# Designing a minibinder for 3-deoxy-manno-octulosonate-8-phosphatase

A cysteine on a surface helix marks this site on 3-deoxy-manno-octulosonate-8-phosphatase from Pseudomonadota. Around it lie serines, leucines, several aspartates and a loop carrying histidine and proline. All the structures and binding outcomes here come from prediction, and none is measured.

Target sequence: MVESKAKLVILDIDGVMTDGSKVYGLDGIPFAKSYCDKDFTAIKRLRGSGVHVCFLSGDDRVNAAMADNRNIDFYLARGKDKAEFIPMLSEKYDTHPGDMVYVGDDLFDLSIMCSVGHAFCPSDSCVDVKDACGFENILNCSGGKNVVMRLQEVLLERNLIDDCTMQDIEALDKSETF

Starting binder, 75 residues: MTPALRRKRNKLRFVVRVKLRLAGLSDRIDEANAFVDRQFDAAVRAQGPGADPDQAMLDAHARALELIERMKAEQ

A model of the two together, with the target as the first chain:
Amino acid sequence: MVESKAKLVILDIDGVMTDGSKVYGLDGIPFAKSYCDKDFTAIKRLRGSGVHVCFLSGDDRVNAAMADNRNIDFYLARGKDKAEFIPMLSEKYDTHPGDMVYVGDDLFDLSIMCSVGHAFCPSDSCVDVKDACGFENILNCSGGKNVVMRLQEVLLERNLIDDCTMQDIEALDKSETF
Amino acid sequence: MTPALRRKRNKLRFVVRVKLRLAGLSDRIDEANAFVDRQFDAAVRAQGPGADPDQAMLDAHARALELIERMKAEQ
């Protein structure tokens, strides 16, 4: 049976797009993170393919500004189970949970990973997350090491998304303000 | 039930089991599994023929979270 196309990619950030490291100031508050530029290109490839992309994170420091600079929707899950966001996301992006992709690395991701149609995790995720994901959906990369790039490649290989043109990527580049 | 429904019910059981273990409620996992099965079956029946596994998961998961909070309060 041919599966329907993926319509929404929901990304955790810390431990997925980062290695989980933060740079702390003298006040003990984090003020910087490292993201991988290959992941931002992959997000453009996803969006250029007609796939919606959003972030769902427990931490908005640095992350919310990063998303805003790229015109990517950001949702803060502080104090809520991430699976509680699925009905709102389903309505906002006009998609069923079975056509959603989630990437997470941590125990807080278990419910949403088990609720969406396609769940993935980096190779350095904890055991319970790997069990939720299944061995075929463990990405061959650690958090902060091109996870979204690897995800885009796997989704394309499995015919869950279409490829995009360089013109589509260039259009998205023009819309960025940084 | 269909294999797709069974897979989702088993994922819900897995999530609930991990949450109970982390809460120090491992002795209540069998009770929670029975509850999950009833809620999942009720969600499937409410939809009728051709039930959507993903919707059944969401409905039953919401009930399972409520159960877990009640169990924590009883400690």
């Amino acid at each position: 049976m041919v599966e329907s196309k993926a319509k929404l990619v929901i990304l955790d950030i810390d431990g997925v797009m980062t290695d989980g490291s933060k740079v702390y100031g003298l006040d003990g508050i984090p003020f910087a993170k490292s993201y991988c530029d290959k992941d931002f290109t992959a997000i453009k490839r996803l969006r250029g393919s007609g796939v919606h992309v959003c972030f769902l994170s427990g931490d908005d420091r640095v992350n919310a500004a990063m998303a805003d600079n790229r015109n990517i929707d950001f949702y803060l899950a502080r104090g809520k189970d991430k699976a509680e966001f699925i009905p709102m996301l389903s309505e906002k992006y006009d998609t069923h949970p079975g056509d959603m992709v989630y990437v997470g690395d941590d125990l807080f991701d278990l419910s949403i990973m088990c609720s969406v149609g396609h769940a993935f995790c980096p190779s350095d995720s904890c055991v319970d997350v790997k069990d939720a994901c299944g061995f075929e959906n463990i990405l061959n990369c650690s958090g902060g090491k091109n996870v979204v790039m690897r995800l885009q490649e796997v989704l394309l290989e499995r015919n869950l998304i279409d490829d995009c043109t360089m013109q589509d990527i260039e259009a998205l580049d023009k819309s960025e303000t940084f | 039930m269909t294999p797709a429904l069974r897979r989702k019910r088993n994922k819900l059981r897995f999530v609930v089991r991990v949450k109970l273990r982390l809460a120090g409620l491992s002795d209540r996992i069998d009770e929670a599994n029975a509850f999950v099965d009833r809620q999942f079956d009720a969600a499937v029946r409410a939809q009728g023929p051709g039930a959507d596994p993903d919707q059944a998961m969401l409905d039953a998961h919401a009930r399972a979270l409520e159960l877990i909070e009640r169990m924590k309060a009883e400690q």

The binder meets the site with its helices 1 and 3. Each round mutates the working design, meaning the best so far, and compares the variant with it. Mutations always refer to the binder, and every residue numbered above 75, such as the cysteine Cys114, belongs to the target.

## Helix 1 beside Cys114 and Asp128

Round 1. Which better describes the K11R variant: a stronger predicted binder than the working design, or a weaker one?

Prediction: A weaker one. Lys11, on helix 1, rests against the target's Cys114. Arginine keeps that contact and the positive charge, and adds hydrogen bonds to the backbone of Met113, Cys114 and Ala132. The contacts do not explain the decline, a reminder that extra hydrogen bonds need not improve a design. Lysine stays.

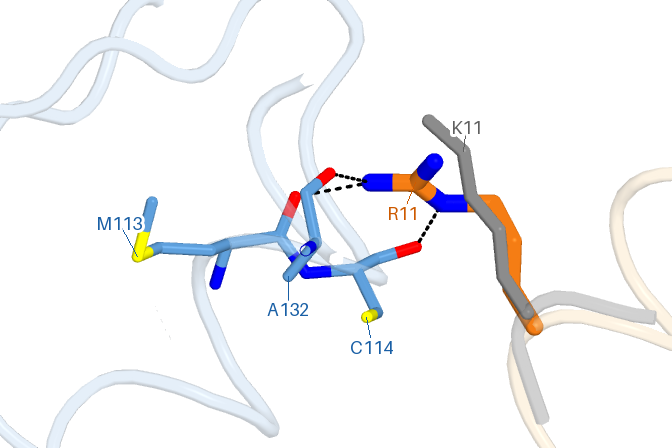
Close-up of K11R with Met113, Cys114 and Ala132, showing the old side chain in gray, the new one in orange and target residues in blue. Dashes in these pictures mark polar contacts in a single prediction; the text counts only contacts that most of the models share.

Round 2. Is F14Y expected to let the binder engage the target more strongly?

Prediction: No, less strongly. Phe14, a turn further along helix 1, lies against the target's Asp128, Asp131 and Ala132. Tyrosine hydrogen-bonds to the side chain and backbone of Asp128 but keeps only the packing on Ala132, and the binder's Lys8 loses its bond to the Ser115 backbone. Accommodating the hydroxyl may cost the ring its close fit, so phenylalanine stays.

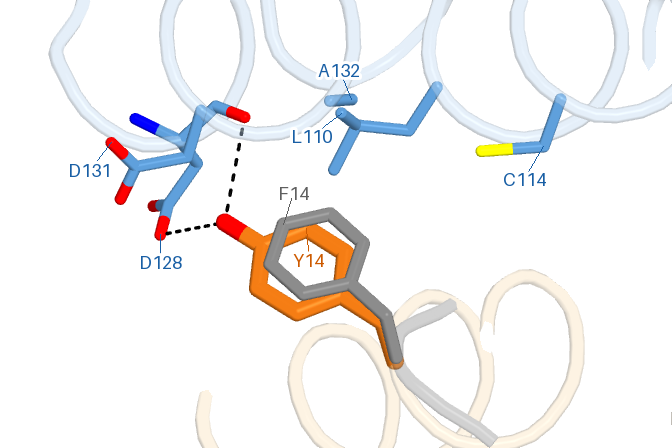
Close-up of F14Y with the target's Leu110, Cys114, Asp128, Asp131 and Ala132.

## Polar contacts and their neighbours on helices 1 and 3

Round 3. Would H61A+L65P make the binder better?

Prediction: Probably not; it looks far worse. On helix 3, His61 hydrogen-bonds to and leans on the target's Ser111, while Leu65 touches Asp81. The variant cannot be placed reliably on the target. Alanine lacks a hydrogen-bonding side chain and proline tends to disrupt helices, so either could be responsible.

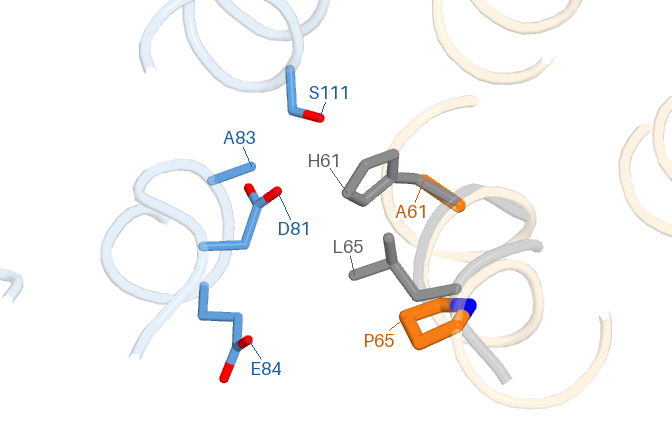
H61A+L65P overlaid on the earlier pose, with the target's Asp81, Ala83, Glu84 and Ser111.

Round 4. Is the R21I variant a stronger or a weaker predicted binder than the working design?

Prediction: A much weaker one. Arg21, on helix 1, forms a salt bridge with the target's Asp128. With isoleucine there, no dependable binding arrangement emerges. A short, nonpolar side chain cannot pair with a carboxylate, which suggests that this charge pair helps hold the binder in position.

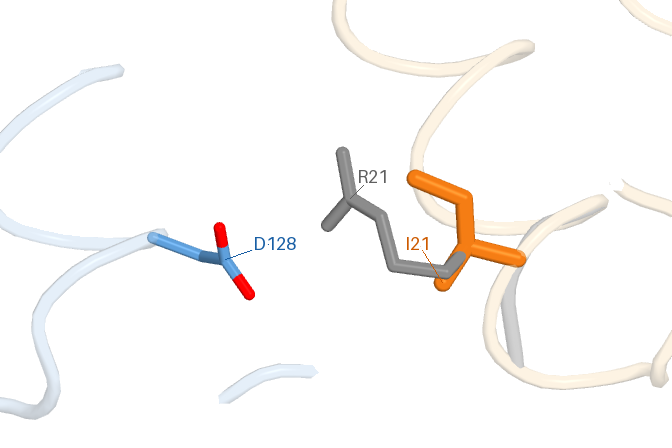
R21I overlaid on the earlier pose, with the target's Asp128.

Round 5. Should we expect K8D+V15L to strengthen the binder's hold?

Prediction: No, it weakens it greatly. Lys8 hydrogen-bonds to the target's backbone at Cys114, Ser115 and Val116, where a helix ends, and Val15 sits against Ser111 and Cys114. The variant's placement is uncertain. Aspartate cannot donate hydrogen bonds to backbone carbonyls as lysine can, and leucine may crowd the space that valine fills, but the two effects cannot be separated.

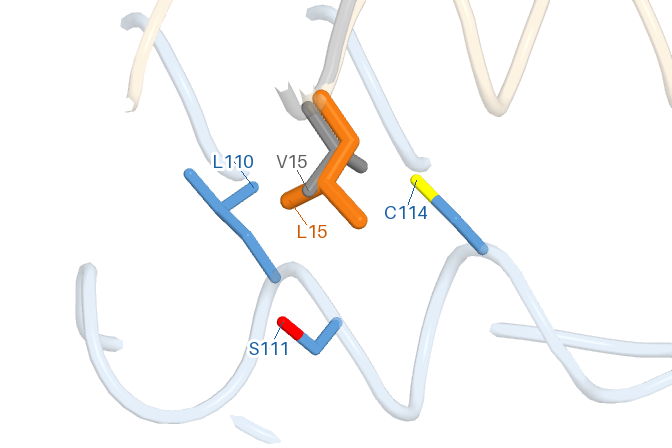
Close-up of V15L with the target's Leu110, Ser111 and Cys114.

Round 6. Would D54E+M57I improve the binder?

Prediction: Probably not; it looks much worse. On helix 3, Asp54 touches the target's Pro97 and hydrogen-bonds to the Gly98 backbone, while Met57 covers Cys114 and Ser115. The variant yields no trustworthy complex. Glutamate moves the charge outward and isoleucine branches close to the backbone, and either change of shape might spoil the fit.

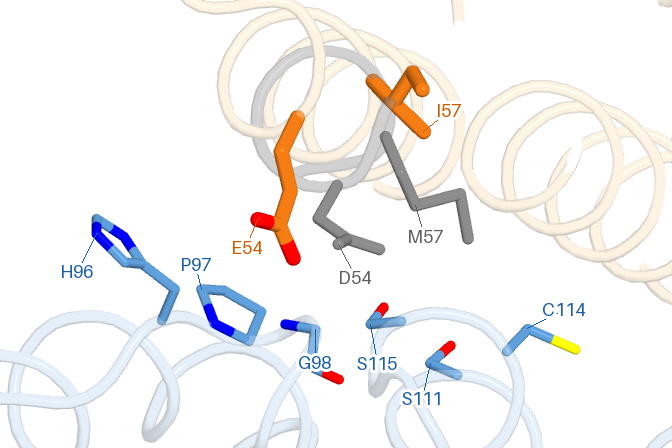
D54E+M57I overlaid on the earlier pose, with the target's His96, Pro97, Gly98, Ser111, Cys114 and Ser115.

Round 7. Which better describes the K11M variant: stronger or weaker in predicted binding?

Prediction: Weaker. Methionine rests on the target's Cys114 just as Lys11 does, but Lys8 loses its bond to the Ser115 backbone and Asp54 no longer packs against Pro97. Since arginine also falls short, neither charge nor nonpolar contact alone seems enough here. Lysine's slender chain and charged tip may matter together.

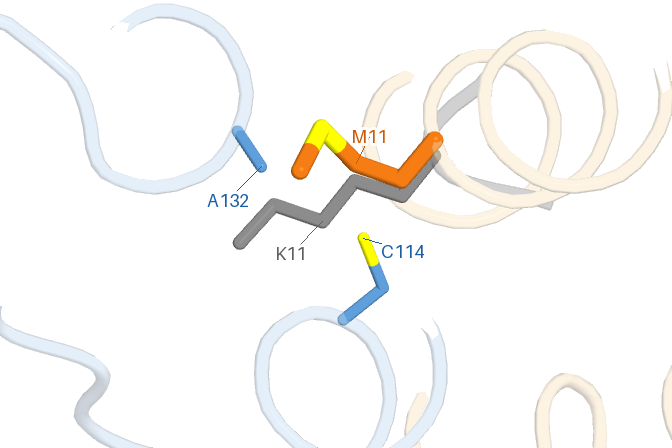
Close-up of K11M with the target's Cys114 and Ala132.

Round 8. Is K8Q+D54N expected to let the binder engage the target more strongly?

Prediction: No, far less strongly. Lys8 and Asp54 both hydrogen-bond to the target's backbone, around Ser115 and at Gly98 respectively. Their neutral replacements can form hydrogen bonds in principle, yet the variant has no reliable position on the target. Losing either charge could matter, and this round cannot say which.

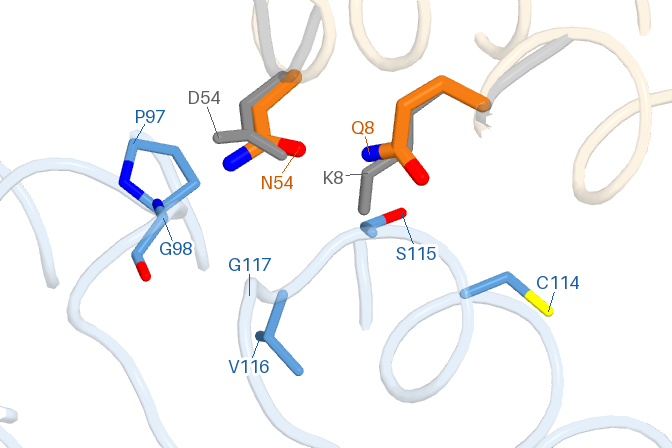
K8Q+D54N overlaid on the earlier pose, with the target's Pro97, Gly98 and Cys114 through Gly117.

Round 9. Would K19P make the binder better?

Prediction: Probably not; it looks far worse. Lys19 reaches from helix 1 to form a salt bridge with the target's Asp81. With proline, how the binder would sit becomes unclear. The mutation removes both the charge and a backbone hydrogen-bond donor, so a distorted helix is as plausible a cause as the lost bridge. The starting sequence remains the working design.

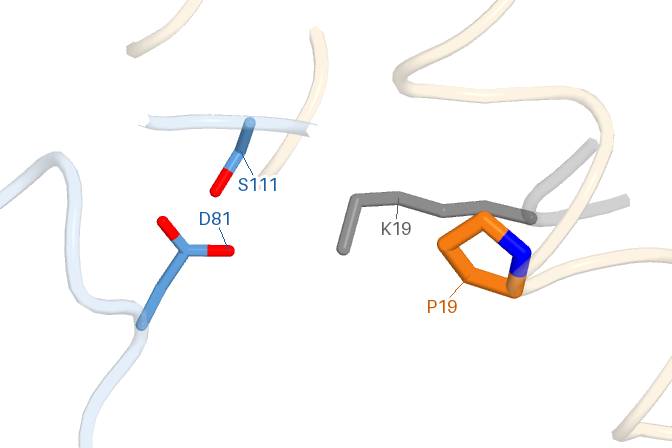
Close-up of K19P with the target's Asp81 and Ser111.

## Packing around Cys114 and Ser115

Round 10. Is the F35L+M57F variant a stronger or a weaker predicted binder than the working design?

Prediction: A stronger one. Position 35, on helix 2, makes no lasting contact with the target as either phenylalanine or leucine. Phe57 covers Cys114 and Ser115, as Met57 does. Elsewhere, Asp54 gains a hydrogen bond to the target's His96, while Lys8 gives up its bond to the Val116 backbone.

A broad, rigid ring may fit this patch better than methionine, but Leu35 could also help by adjusting the binder's own packing. Both mutations enter the working design.

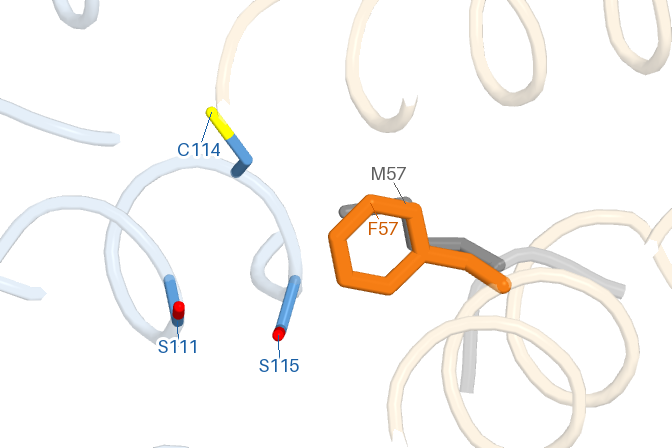
Close-up of M57F with the target's Ser111, Cys114 and Ser115.

Round 11. Should we expect F57L to strengthen the binder's hold?

Prediction: No, it weakens it greatly. Leucine only grazes the target's Cys114 and Ser115, where Phe57 lies snugly. Lys8 also loses its bonds to their backbone, and Asp54 its bond to His96. Being hydrophobic is apparently not enough: with Leu35 in place, position 57 seems to need phenylalanine's reach and shape, and it keeps the ring.

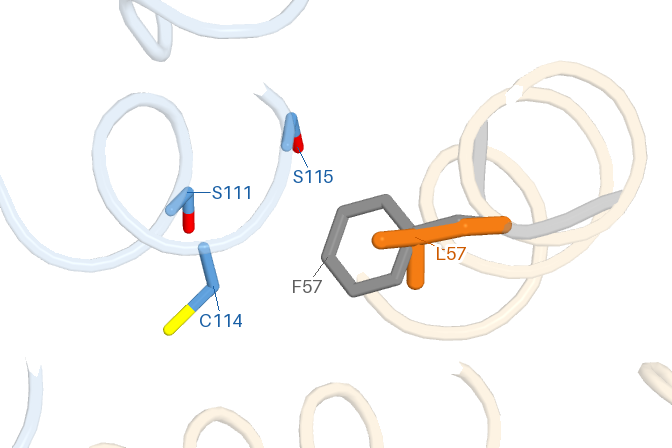
Close-up of F57L with the target's Ser111, Cys114 and Ser115.

Round 12. Would F14G improve the binder?

Prediction: Probably not; it looks worse. In the working design, Phe14 spans the target's Cys114, Asp128, Asp131 and Ala132. Glycine holds none of these contacts, and the bond from Lys8 to the Ser115 backbone disappears. Glycine may also loosen the helix. Taken with the tyrosine result, this suggests that the surface prefers a plain nonpolar ring.

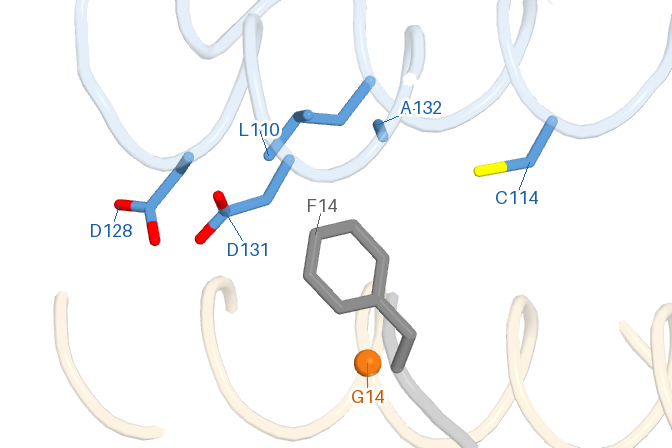
Close-up of F14G with the target's Leu110, Cys114, Asp128, Asp131 and Ala132.

## Ser111, the aspartates and the His96 loop

Round 13. Which better describes the H61R variant: stronger or weaker in predicted binding?

Prediction: Far weaker. His61 both hydrogen-bonds to and presses against the target's Ser111. Arginine makes no persistent contact, and the binder adopts a different position. A long, charged side chain probably cannot fit where the compact ring does. Unlike round 3, this round isolates position 61, and histidine stays.

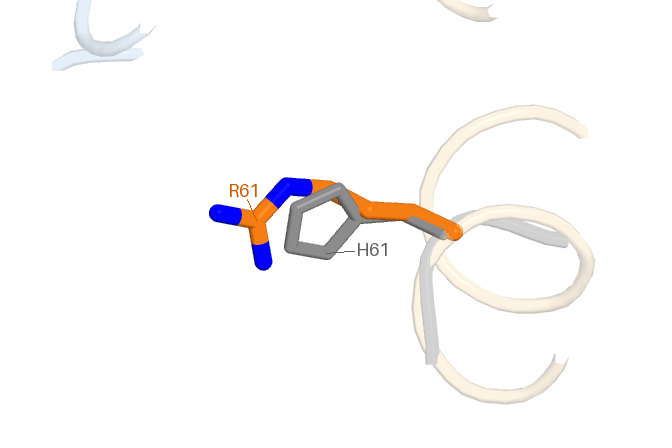
H61R with the old binder overlaid on the new pose, where no target residue is near enough to draw.

Round 14. Is R21N+F57S expected to let the binder engage the target more strongly?

Prediction: No, much less strongly. Asn21 loses the salt bridge that arginine makes with the target's Asp128, and Ser57 merely brushes Cys114, leaving Ser115 behind. Asp54 also loses its bond to His96. New contacts, from Lys8 to the Val116 backbone and from Val15 to Leu110, do not compensate. Both positions suffer from single mutations in earlier rounds, so both may contribute.

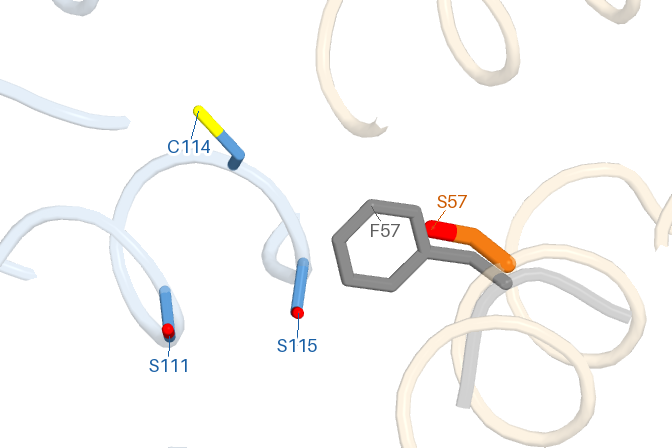
Close-up of F57S with the target's Ser111, Cys114 and Ser115.

Round 15. Would K19H+L65P make the binder better?

Prediction: Probably not; it looks far worse. Lys19 and Leu65 approach the target's Asp81 from different helices, one with a salt bridge and the other by packing. Neither replacement stays in touch with the target, and the binder sits differently. Histidine is shorter than lysine and mostly neutral, while proline may bend helix 3, so the cause is unresolved.

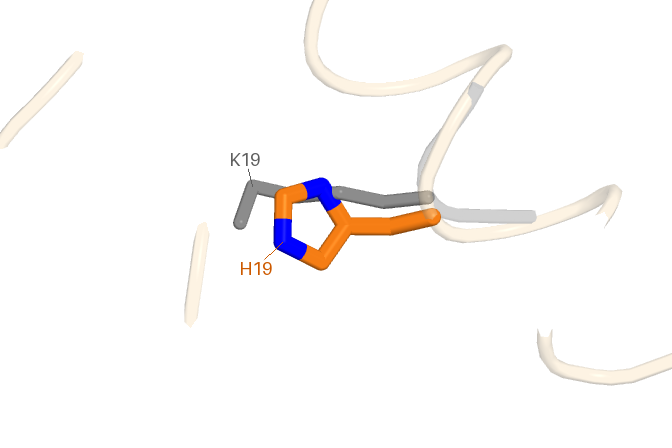
K19H with the old binder overlaid on the new pose, where no target residue is near enough to draw.

Round 16. Is the L65E variant a stronger or a weaker predicted binder than the working design?

Prediction: A much weaker one. Leu65 rests against the target's Asp81, whereas glutamate finds no stable partner and the binder shifts to another arrangement. Glutamate suits helices well, so repulsion between the two carboxylates, along with lost packing, is the likelier explanation. Leucine stays.

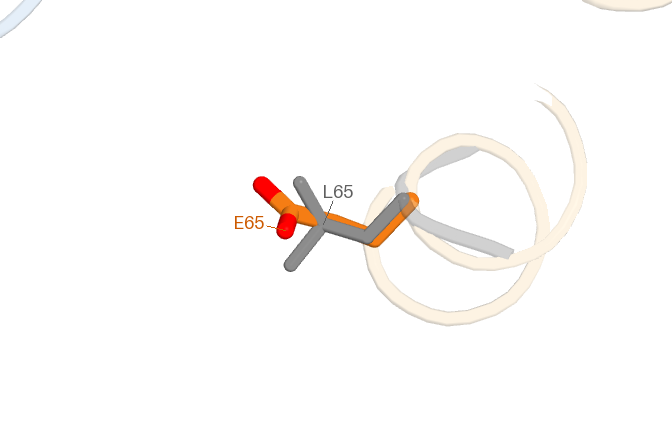
L65E with the old binder overlaid on the new pose, where no target residue is near enough to draw.

Round 17. Should we expect D54Y to strengthen the binder's hold?

Prediction: Yes, it strengthens it. In the working design, Asp54 hydrogen-bonds to the target's His96 and touches His96 and Pro97. Tyrosine gives up that bond but lies across His96, Pro97, Gly98, Ser115, Val116 and Gly117. Lys8 loses its bond to the Ser115 backbone, so that bond is evidently dispensable here. The large ring appears to span two target loops, and this wider packing probably outweighs the lost bonds. D54Y joins the working design.

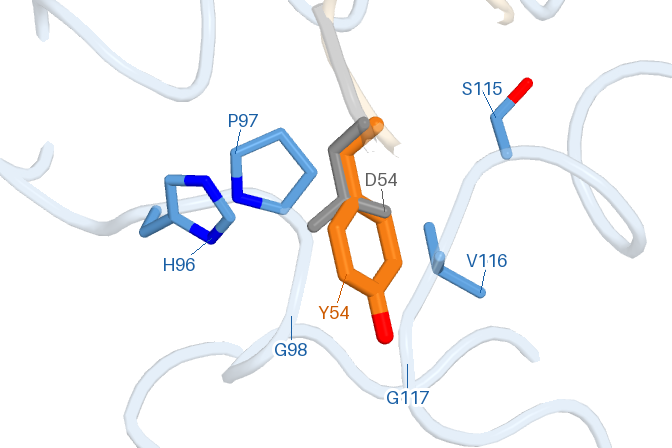
Close-up of D54Y with the target's His96, Pro97, Gly98, Ser115, Val116 and Gly117.

## The whole interface

The best design overall carries F35L+D54Y+M57F. It is predicted to be a far better binder than the starting design, and its interface is modelled with confidence.

Final binder: MTPALRRKRNKLRFVVRVKLRLAGLSDRIDEANALVDRQFDAAVRAQGPGADPYQAFLDAHARALELIERMKAEQ

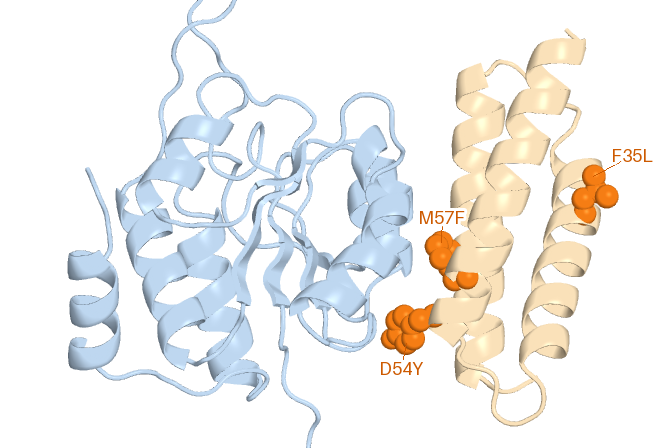
The final complex, with the target in pale blue, the binder in pale orange and the side chains changed by F35L+D54Y+M57F as orange spheres.

What does this target want from a binder? The predictions favor aromatic rings at three binder positions: Tyr54 across the His96 and Val116 loops, Phe57 on Cys114 and Ser115, and Phe14 against Leu110, Asp128, Asp131 and Ala132. They also favor a compact, hydrogen-bonding His61 at Ser111 and positive partners for two target aspartates, Arg21 for Asp128 and Lys19 for Asp81, although the evidence for Lys19 is mixed with possible helix disruption. Lysine is preferred at position 11 beside Cys114, and leucine at position 65 beside Asp81.

The binder's Lys8 bonds to the Cys114 backbone and Val15 sits on Ser111 and Cys114, but neither is tested alone. Val18 on Leu110 and Asp128, Leu22 on Leu107, Leu58 on Ile86 and a hydrogen bond from Asp52 to His96 complete the modelled interface without being tested at all.

The predictions disfavor proline within the contacting helices, a negative charge facing Asp81, removing the charge opposite Asp128, and shrinking the rings at positions 14 and 57. They also caution against chasing hydrogen bonds for their own sake: at this site, a side chain that fits the surface tends to fare better than one that simply adds polar contacts.